The starting design is a 126-residue nanobody modelled against a bacterial Tsi6 domain-containing protein, with all three CDRs resting on a mostly helical surface. All structures and binding outcomes described here come from computation, not measurement.

Target sequence: MSQEDIKIAICKRALATFLTKKNVVEPQIQESIVNQLNFLISYFQGLNSDREKLFELTFGHFATREIDPSEEEIISALKSAFYVASQTRNGLKLDLKVLGIDT

Starting design: EVQLVESGGGLVQPGGSLRLSCAASGFTFRYYYMSWVRQAPGKGLEWIGRIGLSGRTDYNPSLKSLVTISRDNSKNTLYLQMNSLRAEDTATYYCAREDLGSFGSPPNNLGALDYWGQGTTVTVSS

Here is the predicted structure of the unmutated complex.
């Protein structure tokens, strides 16, 4: 299983997990999170090459500030996807132990 | 409440330079793409450029050599530097905020701009 396959799977899981509940965040923030995750999925699929947008992601901040802390599964999934984006923009490989700890 | 207040407009001689400011309040400025748009008397809206969260800029190709957009997130302020001004640059200049949910919109899509300032007028005249 390639690093890119793992990145896509983590971002798809985060999107699916985020959408399991309604009204977790304000509608505009919900739309932002969805669009950011869709950007990441398309980026790792090779369908979007805009590397600069990796540095303009905010959904990791939204996970810590805008979501009720009791939503642990959603927050953990979003944080895992943001870790993937952060490692990618810094030219680093995923540490699978970090990702396994968050599950 | 969201507020965008432009300043720095006025009368300037041909060939002159001017820096416009846009003071933002009522929202977390650093999360938003911001744009400058202008409207000459009797004309439609003309997109000038957009600045992203990391400082990435996109410009209208016809204005690219004349303008520079910058932002200072610590002061919640957007800037437009204009150089070598000519009579055709006479216009009302607006700053505008891009809707947070439109992540990935084309930079020249004015429909993505959800709040606009009242504008500041620049007149280029001898």
């Amino acid at each position: 299983m390639s690093q890119e396959d793992i990145k896509i799977a983590i971002c798809k899981r985060a999107l699916a997990t985020f959408l399991t509940k309604k009204n977790v965040v304000e509608p505009q923030i919900q739309e932002s999170i969805v669009n950011q995750l869709n950007f990441l999925i398309s980026y790792f699929q090779g369908l979007n090459s805009d590397r600069e947008k990796l540095f303009e992601l905010t959904f990791g901040h939204f996970a810590t500030r805008e979501i009720d802390p009791s939503e642990e599964e959603i927050i953990s999934a979003l944080k895992s996807a943001f870790y993937v984006a952060s490692q990618t923009r810094n030219g680093l490989k995923l540490d699978l132990k970090v990702l396994g700890i968050d599950t | 409440e969201v507020q965008l207040v432009e300043s720095g407009g006025g009368l300037v001689q041909p060939g002159g330079s001017l820096r416009l400011s846009c003071a933002a309040s009522g929202f977390t400025f650093r999360y938003y793409y911001m744009s400058w748009v202008r409207q000459a008397p009797g004309k439609g809206l003309e997109w000038i450029g957009r600045i992203g969260l990391s400082g990435r800029t996109d410009y209208n190709p016809s204005l690219k050599s004349l303008v520079t957009i910058s932002r200072d997130n610590s002061k919640n302020t957007l800037y437009l530097q204009m150089n070598s001004l000519r009579a055709e640059d006479t216009a009302t200049y607006y700053c505008a905020r891009e809707d947070l949910g439109s992540f990935g919109s084309p930079p020249n899509n004015l429909g993505a701009l959800d709040y606009w300032g009242q504008g500041t007028t620049v007149t280029v005249s001898s």

Residues are numbered sequentially along each chain, not by an antibody scheme, and all mutations are in the binder. In CDR1, Y31 lies against target H61 and F62. Y33 joins L53 and S54 of CDR2 in hydrogen bonding to target E56, while binder R56 forms a salt bridge with target D50. In CDR3, D99 and L100 meet target Q28, the G101 backbone bonds to target N35, and F103 sits among target N35, Q36, F39, K53 and L57. This design is the first baseline.

L100→T is predicted to be strongly deleterious. Leucine rests against target Q28, whereas the threonine design has no reliable placement. The shorter, more polar side chain may cover this surface poorly.

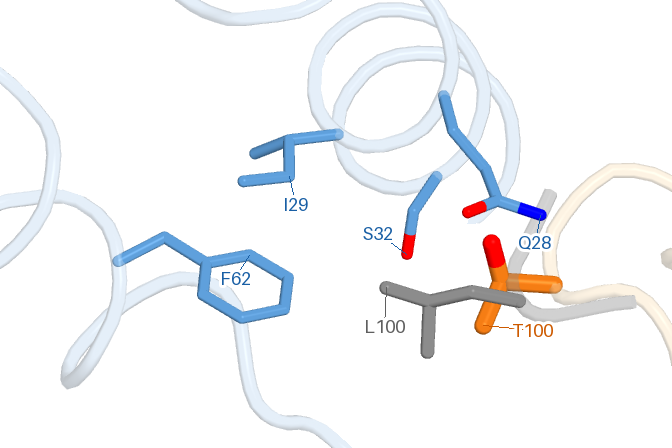
L100→T laid onto the baseline pose, with the old side chain gray, the new one orange, and target Q28, I29, S32 and F62 blue. These views use one predicted model apiece and draw its polar contacts as dashes; the discussion ignores those that don't recur across predictions.

G104→Q gives a large predicted loss. Glycine only grazes target K53, and glutamine leaves the binding mode uncertain. The loop may need glycine's small size or backbone freedom.

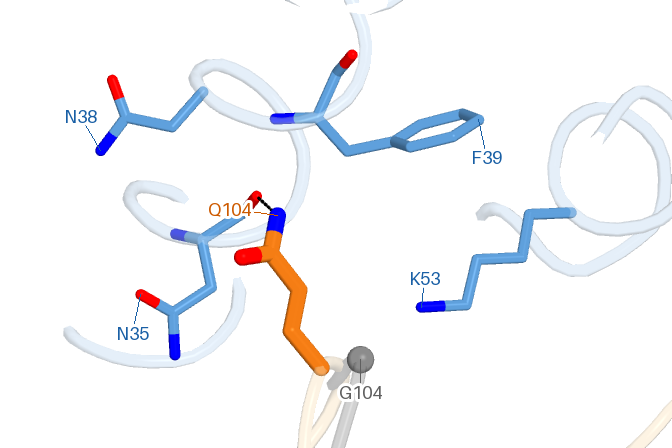
G104→Q with target N35, N38, F39 and K53.

S54→H/G101→R underperforms in silico. In the baseline, serine hydrogen bonds to target E56 and the glycine backbone to target N35. The mutant cannot be placed with confidence, and either larger residue could be crowding these bonds.

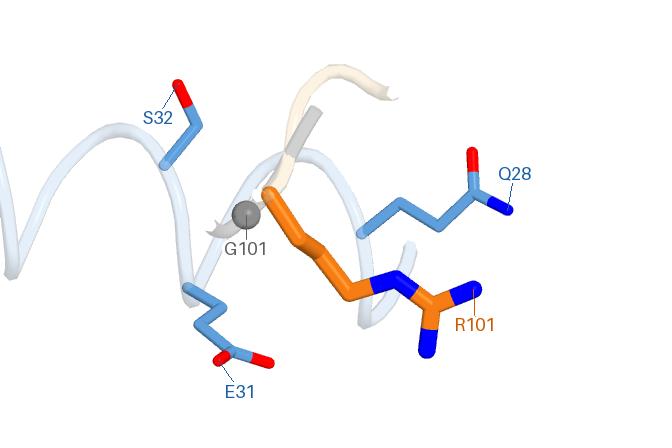
G101→R with target Q28, E31 and S32.

F103→W is predicted to be strongly beneficial and enters the baseline. Tryptophan keeps the packing against target N35, Q36, F39, K53 and L57 and adds a hydrogen bond to the target E56 backbone. Its indole NH, a donor that phenylalanine lacks, plausibly explains the gain, which comes although binder Y31 loses its bond to target H61.

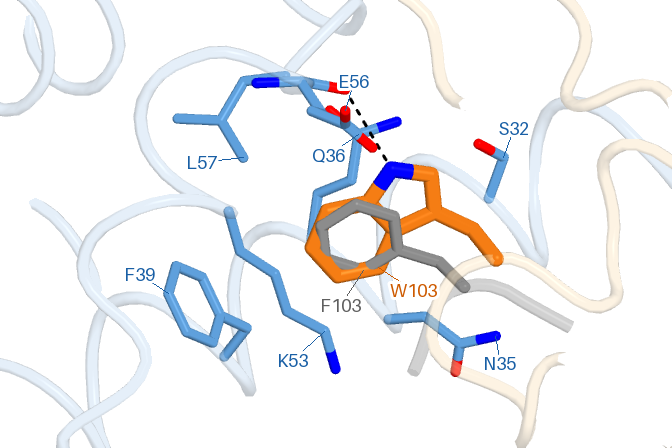
F103→W among target N35, Q36, F39, K53, E56 and L57.

Y32→W is expected to hurt considerably. Tyrosine makes no consistent target contact, and tryptophan merely brushes target Q28. Neighbouring binder Y31 loses its packing on target F62, suggesting that the larger ring disturbs CDR1.

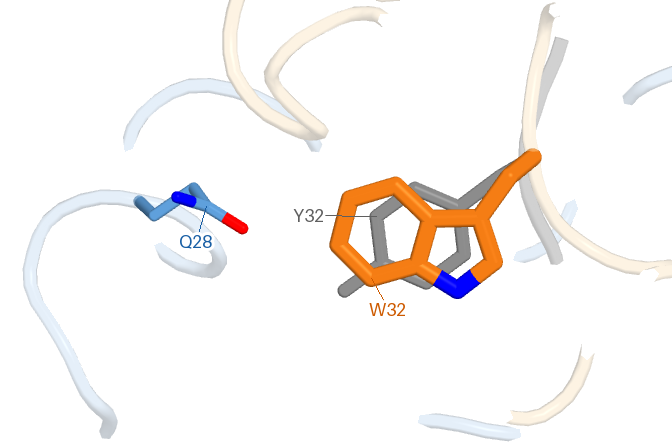
Y32→W with target Q28.

D99→L underperforms by a wide margin in silico. Aspartate touches target Q28 and lies near the like-charged target E31, while leucine meets target I29 and F62 in a shifted pose. New packing appears elsewhere, but binder R56 loses a salt bridge to target E52, and G101 its bond to target N35. Those losses may outweigh any relief of charge repulsion.

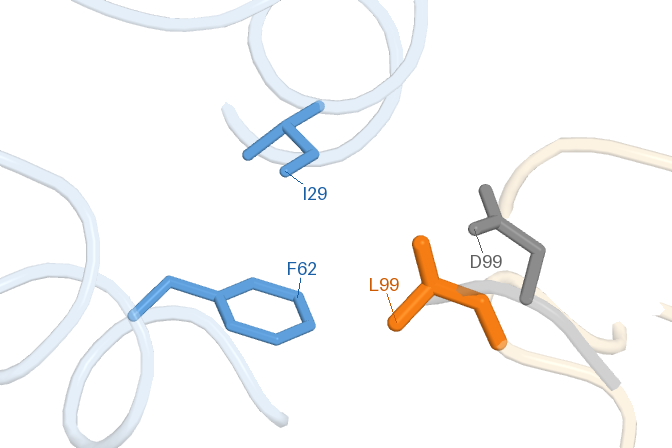
D99→L with target I29 and F62, the old binder laid onto the new pose.

G52→K/W103→F brings a large predicted loss. No dependable pose emerges. Phenylalanine cannot make the indole's bond to the target E56 backbone, and lysine may not fit where glycine skims that same residue, despite its complementary charge. The two effects cannot be separated here.

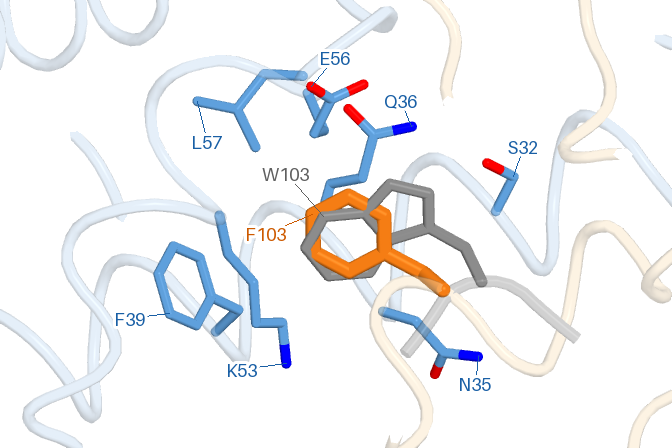
W103→F among target N35, Q36, F39, K53, E56 and L57.

L53→V outperforms the baseline in silico and is carried forward with W103. Valine preserves the backbone hydrogen bond and packing with target E56 and also touches target T58. Elsewhere, binder Y31 gains a hydrogen bond to target E66, and W103 packs against target E56. The compact, branched side chain may let the loops settle closer.

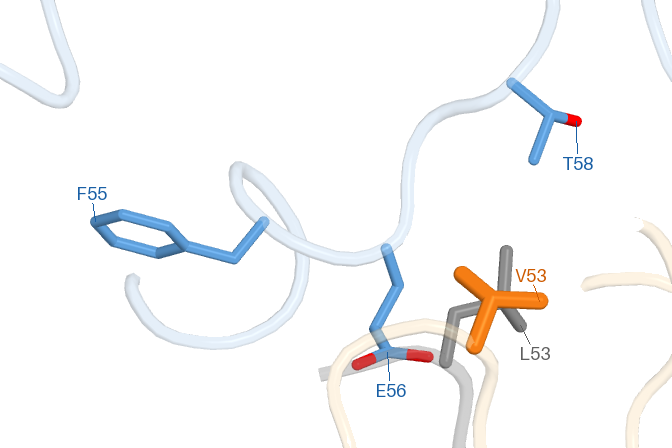
L53→V with target F55, E56 and T58.

With Y33→N/W103→S, the design is far less likely to bind, by the model. Tyrosine bonds to target E56 and tryptophan fills the site around target F39 and L57, but their replacements yield no trustworthy pose. Emptying that site is a likely cause, although neither mutation is tested alone.

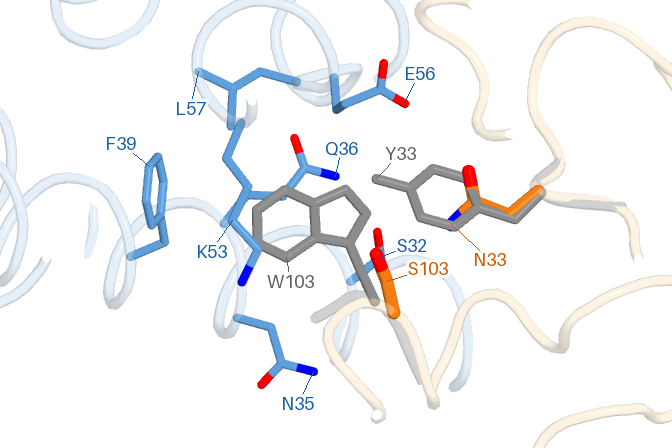
Y33→N/W103→S laid onto the baseline pose, with target N35, F39, K53, E56 and L57.

S54→A/L100→W is predicted to be highly deleterious. The binder's position becomes uncertain. Alanine lacks the hydroxyl that bonds to target E56, and tryptophan may be too bulky for leucine's place against target Q28 and F62. Either could be responsible.

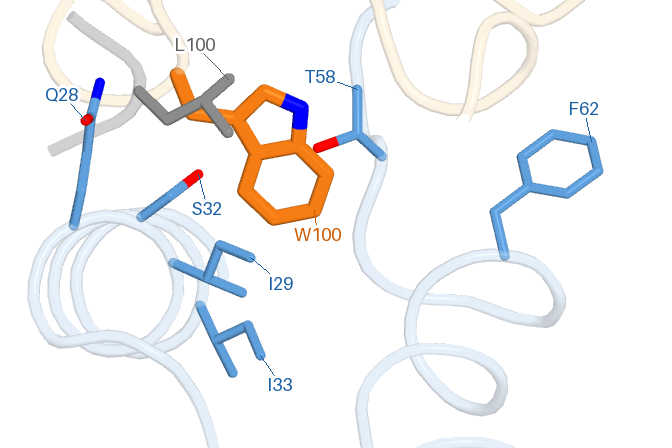
L100→W with target Q28, I29, S32, I33, T58 and F62.

Y32→L produces a large predicted loss. The glancing contact with target Q28 disappears, as do binder Y31's bond to target E66 and L100's packing on target F62. Together with the tryptophan result, this suggests that Y32 holds neighbouring interface residues in position.

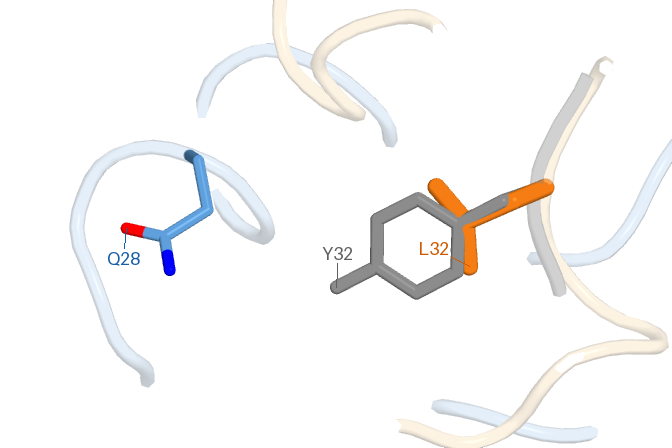
Y32→L with target Q28.

G52→Y/S54→N is expected to hurt severely. Both original residues lie by target E56, with serine also touching target F55, and the mutant finds no convincing placement. A ring in place of glycine may crowd CDR2, or asparagine may miss serine's hydrogen bond geometry.

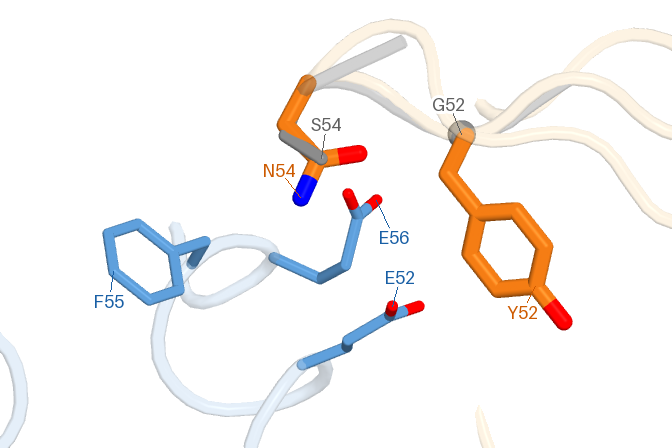
G52→Y/S54→N laid onto the baseline pose, with target E52, F55 and E56.

W103→F, on its own, underperforms sharply in silico. Phenylalanine touches the same target residues as tryptophan, but the hydrogen bonds to target N35 and the target E56 backbone are gone. Binder Y33 also loses its bond to target E56. Aromatic packing therefore seems to supply only part of what this site favors.

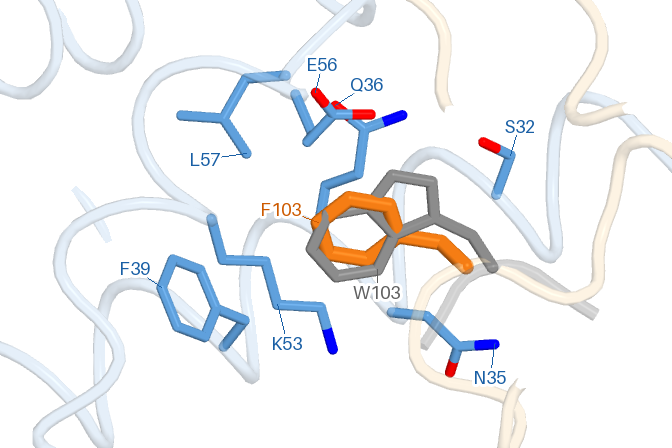
W103→F among target N35, Q36, F39, K53, E56 and L57.

L100→N makes binding much less likely, by the model. Leucine lies against target Q28 and F62 while its backbone bonds to target S32, and asparagine leaves the pose unresolved. Since the two are similar in size, the loss of hydrophobic character is the probable cause.

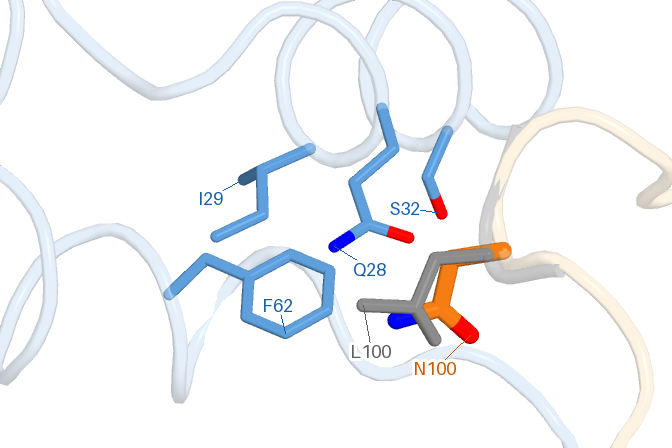
L100→N laid onto the baseline pose, with target Q28, I29, S32 and F62.

E98→Q is predicted to be neutral and is not retained. Neither side chain contacts the target consistently, so this charge appears to matter little. Binder Y31 loses its bond to target E66 without evident cost.

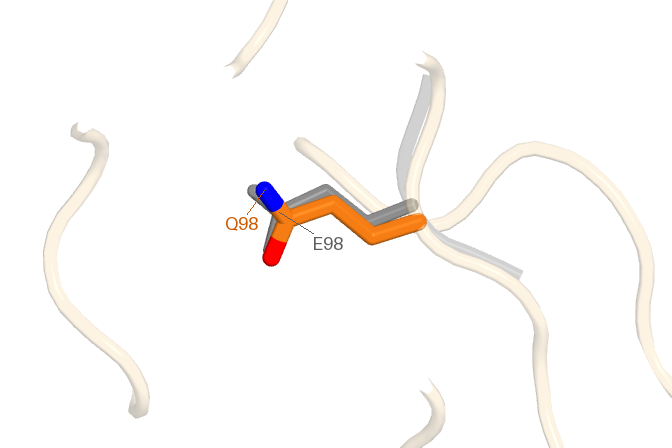
E98→Q, with no target residue near enough to draw.

Y33→S/D99→R yields a predicted gain, and both mutations join the baseline. Serine gives up tyrosine's hydrogen bond and packing with target E56, while arginine keeps the contact with target Q28. The binder G104 backbone gains a bond to target K53 as the W103 backbone loses one to target N35. A positive charge may suit the neighbourhood of acidic target E31, but no salt bridge appears, and neither mutation can be credited alone.

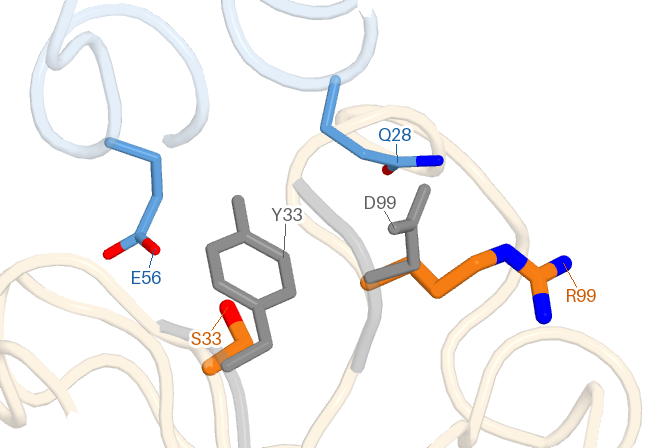
Y33→S/D99→R with target Q28 and E56.

Y31→E/L100→E is predicted to be strongly deleterious. Glutamate at binder position 31 loses tyrosine's contacts with target F62 and E66 and only skims target T58, H61 and R65. At position 100, glutamate still touches target F62 and hydrogen bonds to target S32 and T58. The missing ring, the cost of burying a charge, or both may outweigh those bonds.

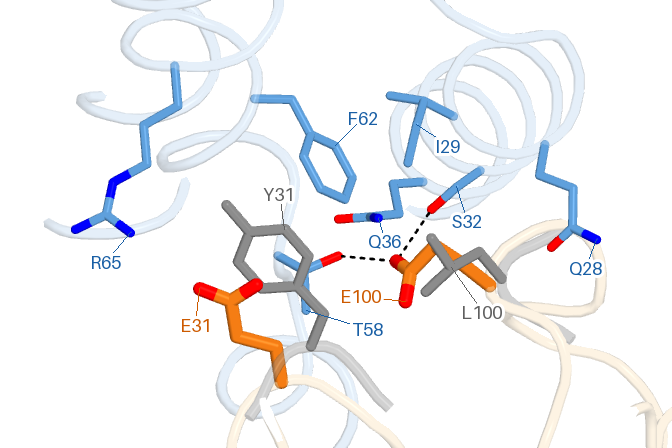
Y31→E/L100→E with target Q28, S32, T58, F62 and R65.

The best design carries Y33→S/L53→V/D99→R/F103→W. It far outperforms the start in silico, and its interface is predicted with confidence.

Final design: EVQLVESGGGLVQPGGSLRLSCAASGFTFRYYSMSWVRQAPGKGLEWIGRIGVSGRTDYNPSLKSLVTISRDNSKNTLYLQMNSLRAEDTATYYCARERLGSWGSPPNNLGALDYWGQGTTVTVSS

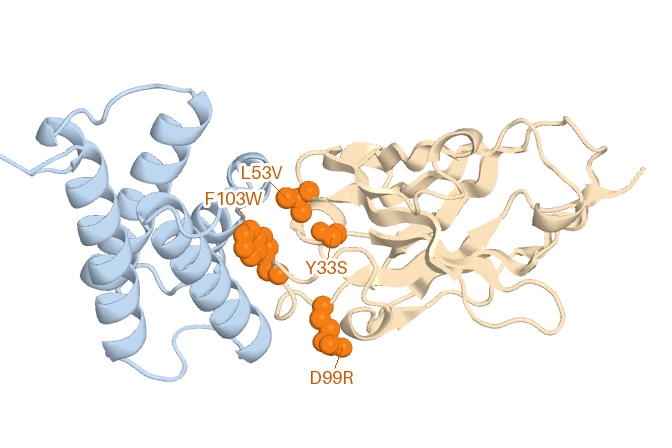
The final complex, with the target pale blue, the binder pale orange, and side chains that differ from the start as orange spheres.

Against this target, the predictions most clearly favor tryptophan at binder position 103, where it combines packing around target F39 and L57 with a hydrogen bond to the target E56 backbone. They favor a medium-sized hydrophobic residue, leucine, at position 100 against target Q28 and F62, and compact valine at 53 beside target E56 and T58. Serine at 33 and arginine at 99 are supported only as a pair. The modelled interface also uses binder Y31 against target F62 and E66, the S54 hydroxyl at target E56, and the positive R56 at target D50 and E52, though no design isolates their contributions.

The predictions disfavor phenylalanine at binder position 103, polar residues at 100, leucine at 99, and exchanging Y32 for tryptophan or leucine despite its minimal contact. They also favor keeping the binder's glycines small, directly at 104 and more tentatively at 52 and 101, where larger residues appear only alongside other mutations.